A nanobody against a bacterial pRiA4b Orf3-like protein

A phenylalanine, set in a helix beside a leucine and a pair of aspartates, is the landmark of this site on a bacterial plasmid pRiA4b Orf3-like domain-containing protein. The binder is a nanobody, altered a few swaps at a time, and each variant is compared with the baseline, the best design so far. All structures and binding effects described here are computed, and none is measured.

Target: MSKSSIYQLKISWNKKIHRIIAIKGNSSLYKLAEFIIHAYNFDFDHAFGFYNNIKKRYDSTEKYELFADDGYECSPGAKGVSKTYLCDVFEKEKKMLFMFDYGDGWEFIVECIDVLEPTPKIKYPHILEKEGRAPKQYR

Starting nanobody: EVQLVESGGGLVQTGDSLRLSCAASGSLTKVIYTAWFRQAPGKQRELVARVMGSGSTNYADFAKVRFTISRDTAKQTVYLQMSSLRPEDTAVYYCAVYANDRRYWGQGTQVTVSS

Predicted complex (target, then binder):
């Protein structure tokens, strides 16, 4: 694992809609969540979490939640997001569920598709690919 | 520079109500939530309530019935309405803002509830 490595992450809303991003391994899960929401043109205005059991979120053995940063109304065993870094969570082929807005239930699958060396003069994070039109957060 | 200024604390009697205010000044963008915490003598700082950027609210169990958090976005002010105050509510109350991967704190306002 390397803090200076570049993580290529595919963030899928469904089979037709995804974003691929490049982000540094020393980025927090807070920064990752913020950038995912930016990539989908949502407002970053709700609680969120990352979970390693995509099918049954409640059975996850790895849980990272915004509210665990202050320790209130978080799942048992959840870790915070501000001091948890991508390089400690992701590795090539690993998938995590990203839940944003527990009321509306926006769920994204986050897959690490590659871990690369940084390219000189390239700024991170940035979007590598947009597929499909993002859903609307509010109607 | 962001500054958070709490006000409205003071000495009150059991059963009284009190309204705390937290005014934000400076350029503070991308706030995910604003919150009130409290710290009683000899205890750790604990969450009282928070309001998300979306407007939704969360309360600690002890606050759910007696306290209400609200926001006036035009004034950049967050309030904590406290009712039916008890001596165990005596604490320094802190305003906090979570933005940019960290929390920013005010200096606190003392609330003292006498029996």
């Amino acid at each position: 694992m390397s803090k200076s490595s570049i993580y290529q992450l595919k963030i899928s809303w469904n089979k037709k809609i995804h974003r691929i991003i490049a982000i540094k391994g020393n980025s927090s899960l807070y920064k990752l969540a913020e950038f995912i929401i930016h990539a989908y043109n949502f407002d970053f205005d709700h609680a969120f979490g990352f979970y390693n059991n995509i099918k049954k979120r409640y059975d996850s053995t790895e849980k990272y939640e915004l509210f665990a940063d202050d320790g209130y109304e978080c799942s048992p065993g959840a870790k915070g997001v501000s001091k948890t870094y991508l390089c400690d969570v992701f590795e090539k082929e690993k998938k995590m569920l990203f839940m944003f807005d527990y009321g509306d239930g926006w769920e994204f699958i986050v897959e690490c598709i590659d871990v690369l060396e940084p390219t000189p003069k390239i700024k991170y994070p940035h979007i590598l690919e947009k597929e499909g039109r993002a859903p609307k957060q509010y109607r | 520079e962001v500054q958070l200024v709490e006000s409205g604390g003071g000495l009150v009697q059991t059963g009284d109500s009190l309204r705390l205010s937290c005014a934000a000044s400076g350029s503070l963008t991308k706030v995910i939530y604003t919150a009130w915490f409290r710290q009683a003598p000899g205890k750790q700082r604990e969450l009282v309530a928070r309001v998300m950027g979306s407007g939704s609210t969360n309360y600690a169990d002890f606050a759910k019935v007696r306290f209400t958090i609200s926001r006036d976005t035009a004034k950049q002010t967050v309030y904590l309405q406290m009712s039916s105050l008890r001596p165990e509510d005596t604490a320094v109350y802190y305003c906090a803002v979570y933005a940019n991967d960290r929390r920013y704190w005010g200096q606190g306002t003392q609330v003292t509830v006498s029996s």

Numbering is sequential along each chain and follows no antibody scheme. Swaps always refer to the nanobody.

At the start, the nanobody's CDR1 lies against target Phe44, Phe48, Leu66 and Asp70. CDR2 covers the landmark Phe67 and the target loop from Asp45 to Ala47. CDR3 reaches from target Ser28, Tyr30 and Lys31 to Asp69 and Asp70, while framework residues meet target Asp70 and Tyr72.

1. R50V, G53A and Y98F together are predicted to be very harmful. In the baseline, Arg50 of CDR2 rests on target Phe67, Gly53 grazes target Asp45, and Tyr98 of CDR3 hydrogen-bonds to target Asp69. Valine has less reach and phenylalanine lacks the hydroxyl, but the variant has no reliable placement, so the cause remains open.

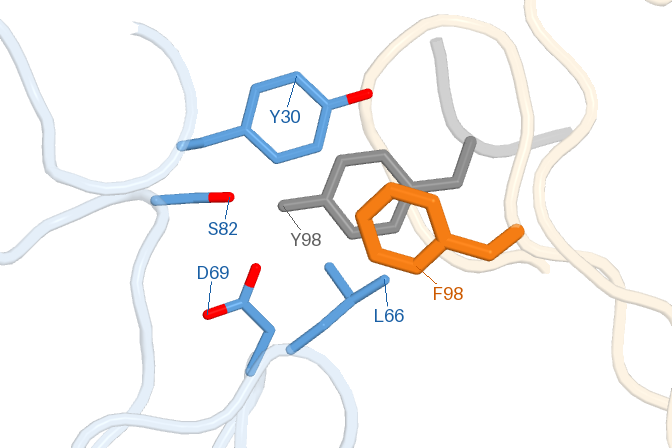
Y98F near target Tyr30, Leu66 and Asp69, with the old side chain gray, the new one orange and target residues blue. Dashes in these pictures mark polar contacts in a single prediction; a bond that most other predictions lack is treated as absent in the text.

2. With G53A, S54G and D101E, predicted binding is improved. In CDR2, Ala53 now presses against target Asp45, and Gly54 keeps the backbone-to-backbone hydrogen bond to that residue while shedding serine's other contacts. In CDR3, Glu101 retains the hydrogen bond to target Ser28 and adds a salt bridge with target Lys31, plausibly through its extra methylene. Nanobody Lys30 also pairs with target Glu34. The three swaps share the credit and enter the baseline.

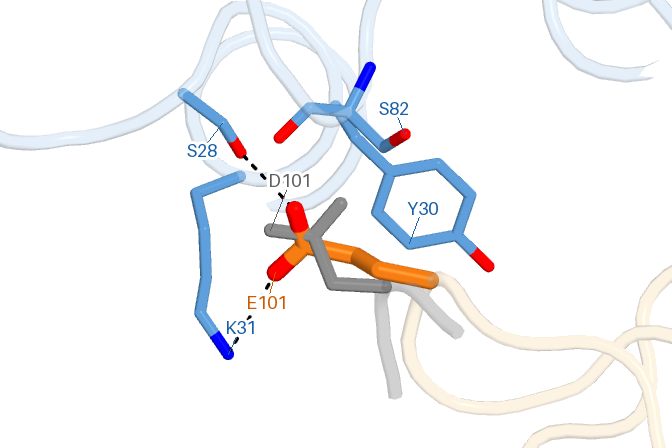
D101E among target Ser28, Tyr30, Lys31 and Ser82.

3. The variant carrying I32T, R50M and M52Y underperforms badly in silico. Baseline Ile32 in CDR1 contacts target Phe44 and Leu66, while Arg50 and Met52 share target Phe67. A polar threonine and a bulky tyrosine may fit these largely nonpolar surfaces poorly, though no dependable pose emerges to show it.

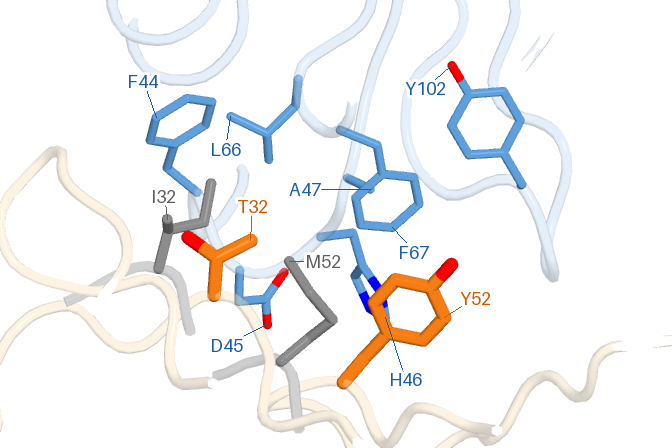
I32T and M52Y near target Phe44, His46, Leu66 and Phe67.

4. Y33W, S56Q and N58R are predicted to destabilize the complex. Tyr33 in CDR1 lies on target Leu66 and Phe67 and hydrogen-bonds to target Asp70, whereas tryptophan only leans on Asp70. In CDR2, Gln56 brushes target His46 as serine did. Arg58 gives up the Phe67 contact for a salt bridge with target Glu73, as Arg50 forms one there too. The new charge pairs apparently fail to repay the lost packing.

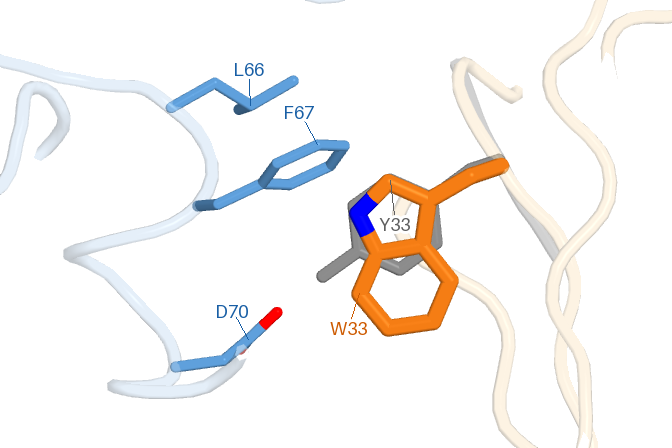
Y33W beside target Leu66, Phe67 and Asp70.

5. After I32Y, Y33R and R103H, predicted binding is sharply reduced. The swaps alter both CDR1 residues that touch target Leu66 and remove the CDR3 arginine paired with target Asp70. Arginine at 33 might seem suited to that aspartate, yet the variant finds no convincing position on the target.

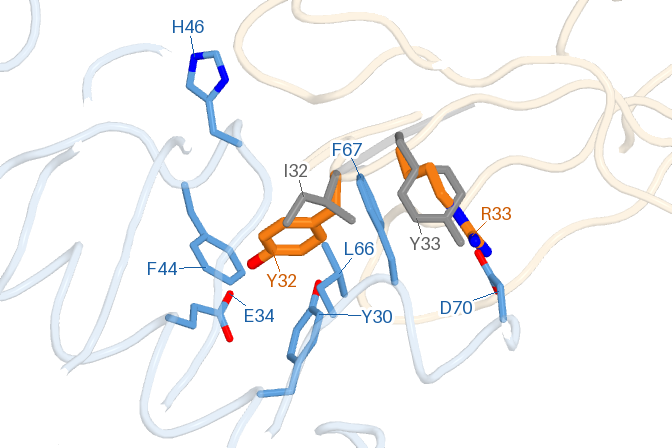
I32Y and Y33R overlaid on the earlier design's pose, near target Phe44, Leu66, Phe67 and Asp70.

6. The combination of L28T, N100Q and R103L is predicted to be very helpful. Position 28 in CDR1 makes no lasting contact, and position 100 in CDR3 only skims target Tyr30, before and after. Leu103 stays against target Asp70 without arginine's salt bridge. Nanobody Phe37 gains contact with Asp70, and nanobody Arg45 and Arg50 gain hydrogen bonds to target Tyr72, while Leu47 loses its own and Lys30 parts from target Glu34. The framework may settle better beside a smaller, neutral residue at 103, but no swap is tested alone. This becomes the baseline.

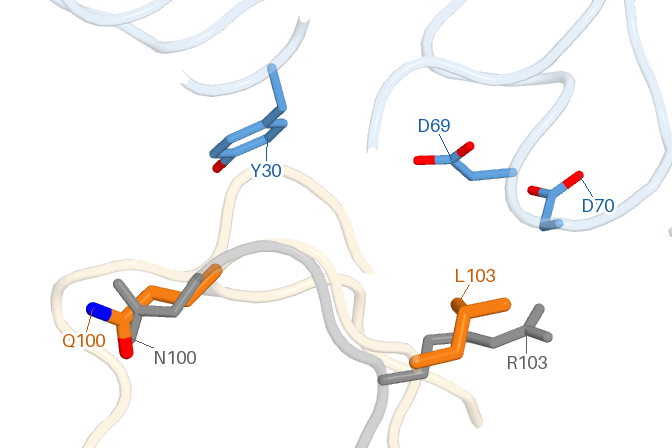
R103L and N100Q near target Tyr30, Asp69 and Asp70.

7. Y33P, R50K and E101K are predicted to destabilize the complex severely, leaving no trustworthy pose. Proline removes the ring that covers target Leu66 and Phe67. Lysine lacks the branched head with which Arg50 can engage both target Asp70 and the Tyr72 backbone. At 101, a positive charge would probably repel target Lys31.

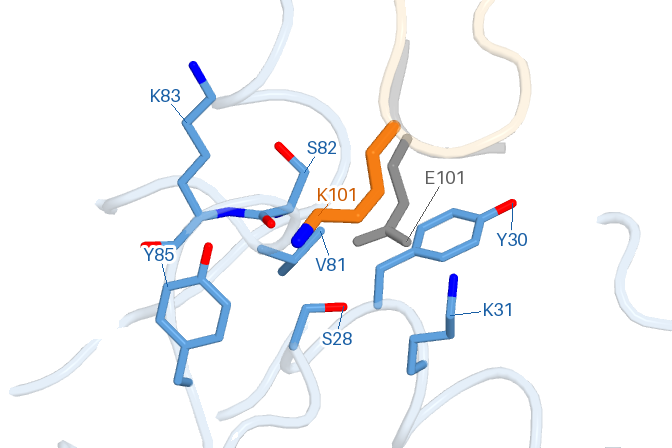
E101K overlaid on the earlier design's pose, near target Ser28, Tyr30 and Lys31.

8. With Q100S, E101D and L103R, the nanobody underperforms by a wide margin in silico. Ser100 remains peripheral. Asp101 still bonds to target Ser28 but loses the salt bridge with target Lys31, and Arg103 touches target Asp70 without forming one. Nanobody Phe37, Arg45 and Arg50 all lose contacts with target Tyr72, although Leu47 regains its bond. These reversals support glutamate at 101 and leucine at 103 without separating their effects.

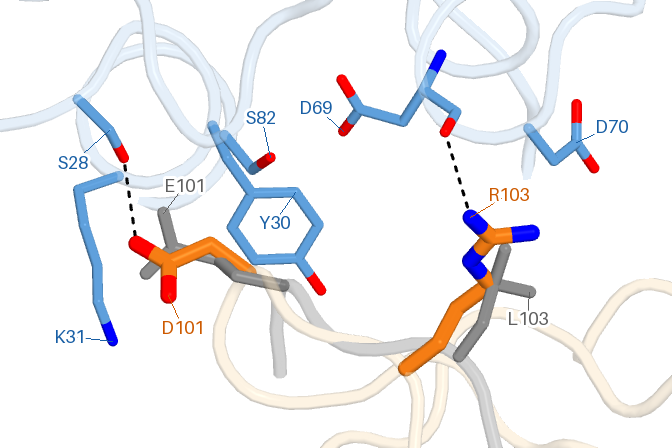
E101D and L103R near target Ser28, Lys31, Asp69 and Asp70.

9. Predicted binding is greatly reduced by Y33E, R50M and G54P. No credible pose results, so the explanation rests on the baseline. Glu33 would bring a negative charge toward target Asp70 just as Met50 removes a positive one. Proline, rigid and lacking an amide hydrogen, could disturb the backbone pairing with target Asp45.

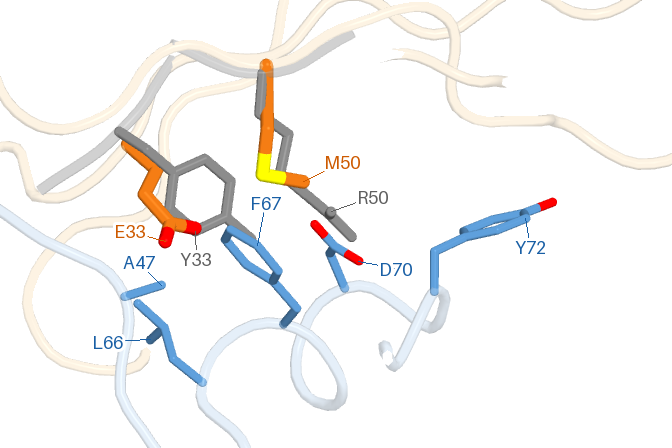
Y33E and R50M overlaid on the earlier design's pose, near target Leu66, Phe67 and Asp70.

10. R50W, M52A and E101Y are predicted to be highly harmful, and the binding mode becomes uncertain. The aromatic replacements cannot reproduce the salt bridges to target Asp70 and Lys31. Alanine is probably too short to span target His46, Ala47 and Phe67 as Met52 does.

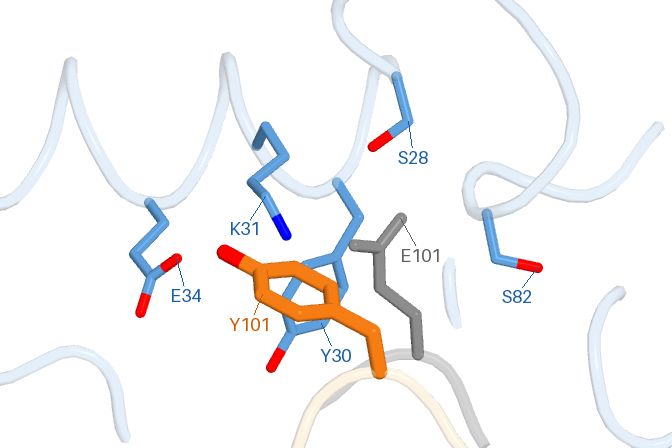
E101Y overlaid on the earlier design's pose, near target Ser28, Tyr30 and Lys31.

11. A CDR2 bearing M52T, G54Q and S56K underperforms markedly in silico. Thr52 keeps only a glancing contact with target Phe67. Gln54 hydrogen-bonds to target Asp45 and packs against it and His46, but the backbone pairing is gone. Lys56 loses serine's hydrogen bond to His46 and hardly reaches target Asp101 and Gly103. The added side-chain contacts seem a poor substitute for the loop's original fit.

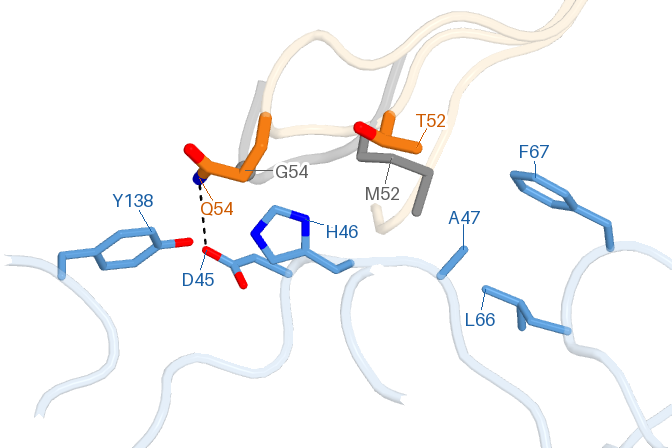
G54Q and M52T near target Asp45, His46, Ala47 and Phe67.

12. Y33A, R50I and G54T are predicted to destabilize the complex strongly. Ala33 and Ile50 still touch target Phe67, but neither can bond to target Asp70, and Thr54 lies on target Asp45 and His46 without the backbone bond. The nanobody shifts, with Phe37 leaving target Asp70 and Tyr72 for Phe67. The lost polar bonds may be what holds the interface in register.

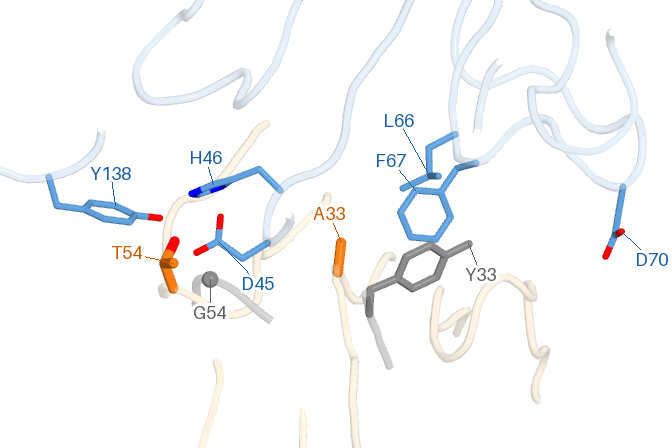
G54T and Y33A near target Asp45, His46, Phe67 and Asp70.

13. For Y33F, M52I and S56E, predicted binding is much reduced. Phe33 preserves the ring's packing but cannot hydrogen-bond to target Asp70. Ile52 loses target Ala47, and nanobody Ile32 trades target Leu66 for Tyr30. Glu56 forfeits the bond to target His46 and sits near the like charge of target Asp101. Even the two conservative swaps cost contacts, though repulsion may contribute to the decline.

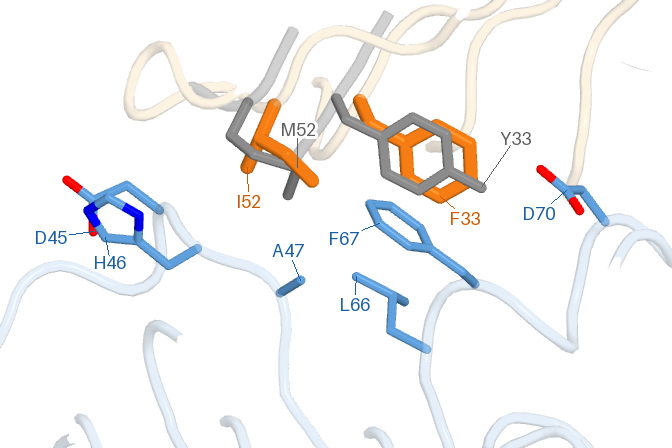
M52I and Y33F near target His46, Ala47, Phe67 and Asp70.

14. Y33D, R50Y and S56D are predicted to do great harm. They remove two bonding partners of target Asp70 and replace the serine bonded to target His46. Two extra carboxylates are likely unwelcome on this acidic surface, but the pose is too uncertain to confirm that.

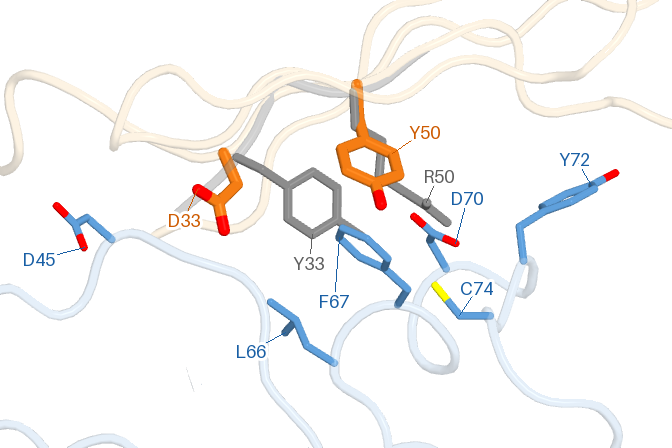
Y33D and R50Y overlaid on the earlier design's pose, near target Leu66, Phe67, Asp70 and Tyr72.

15. The variant with A53L, G54D and E101I underperforms heavily in silico. Leu53 contacts target Asp45 as alanine did. Asp54 exchanges the backbone pairing for a hydrogen bond to target His46, which nanobody Ser56 releases. Ile101 keeps glutamate's packing but loses its bonds to target Ser28 and Lys31, suggesting that shape alone is insufficient there. Nanobody Ile32 also comes away from target Phe44 and Leu66.

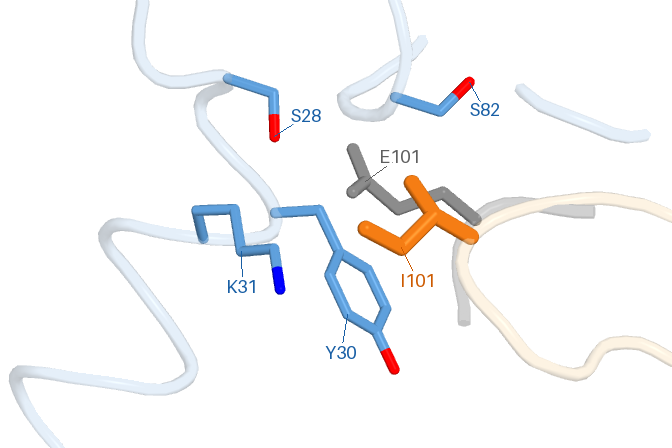
E101I among target Ser28, Tyr30, Lys31 and Ser82.

16. G54F, S56V and L103R are predicted to be very harmful, with no well-defined pose. A phenyl ring may crowd the close approach to target Asp45, and valine has no hydroxyl for target His46. Arginine at 103 occurs in earlier, well-placed designs, so it is unlikely to explain the lost pose alone.

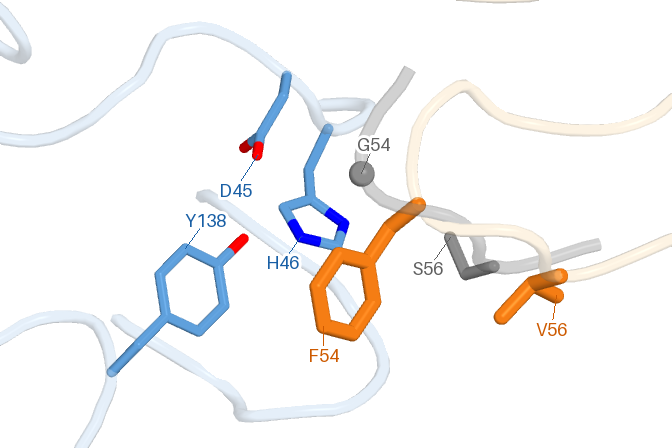
G54F and S56V near target Asp45, His46 and Tyr138.

The best design is variant 6, which carries L28T, G53A, S54G, N100Q, D101E and R103L. It far outperforms the starting nanobody in silico, and its interface is modelled with confidence.

Final nanobody: EVQLVESGGGLVQTGDSLRLSCAASGSTTKVIYTAWFRQAPGKQRELVARVMAGGSTNYADFAKVRFTISRDTAKQTVYLQMSSLRPEDTAVYYCAVYAQERLYWGQGTQVTVSS

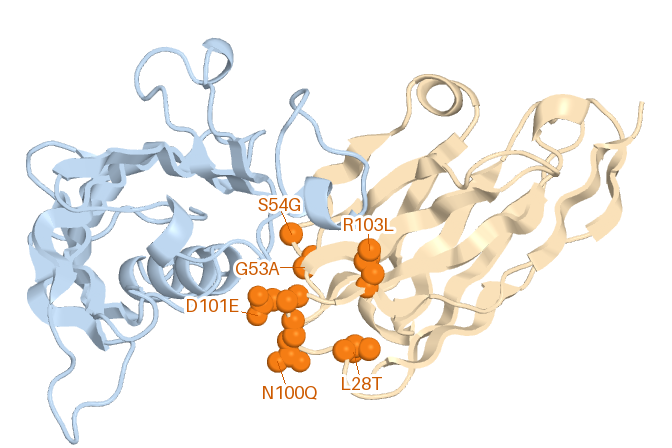
The final complex, with the target pale blue, the nanobody pale orange and side chains that differ from the start as orange spheres.

The predictions favor a binder that covers target Leu66 and Phe67 while bonding to the neighboring aspartates, although grouped swaps make each preference an inference. Tyr33 and Tyr98 suit this surface by combining a ring with a hydroxyl, for target Asp70 and Asp69 respectively. Arg50 links target Phe67, Asp70 and Tyr72, while Ile32 and Met52 supply nonpolar packing. Beside target Asp45 and His46, the models prefer the small residues Ala53, Gly54 and Ser56. In CDR3 they prefer glutamate at 101, long enough to reach target Lys31, and leucine at 103, with the framework resting on target Tyr72. They disfavor replacing Tyr33, Arg50 or Met52, adding bulk at 54, placing acids at 33 or 56, and removing the negative charge at 101.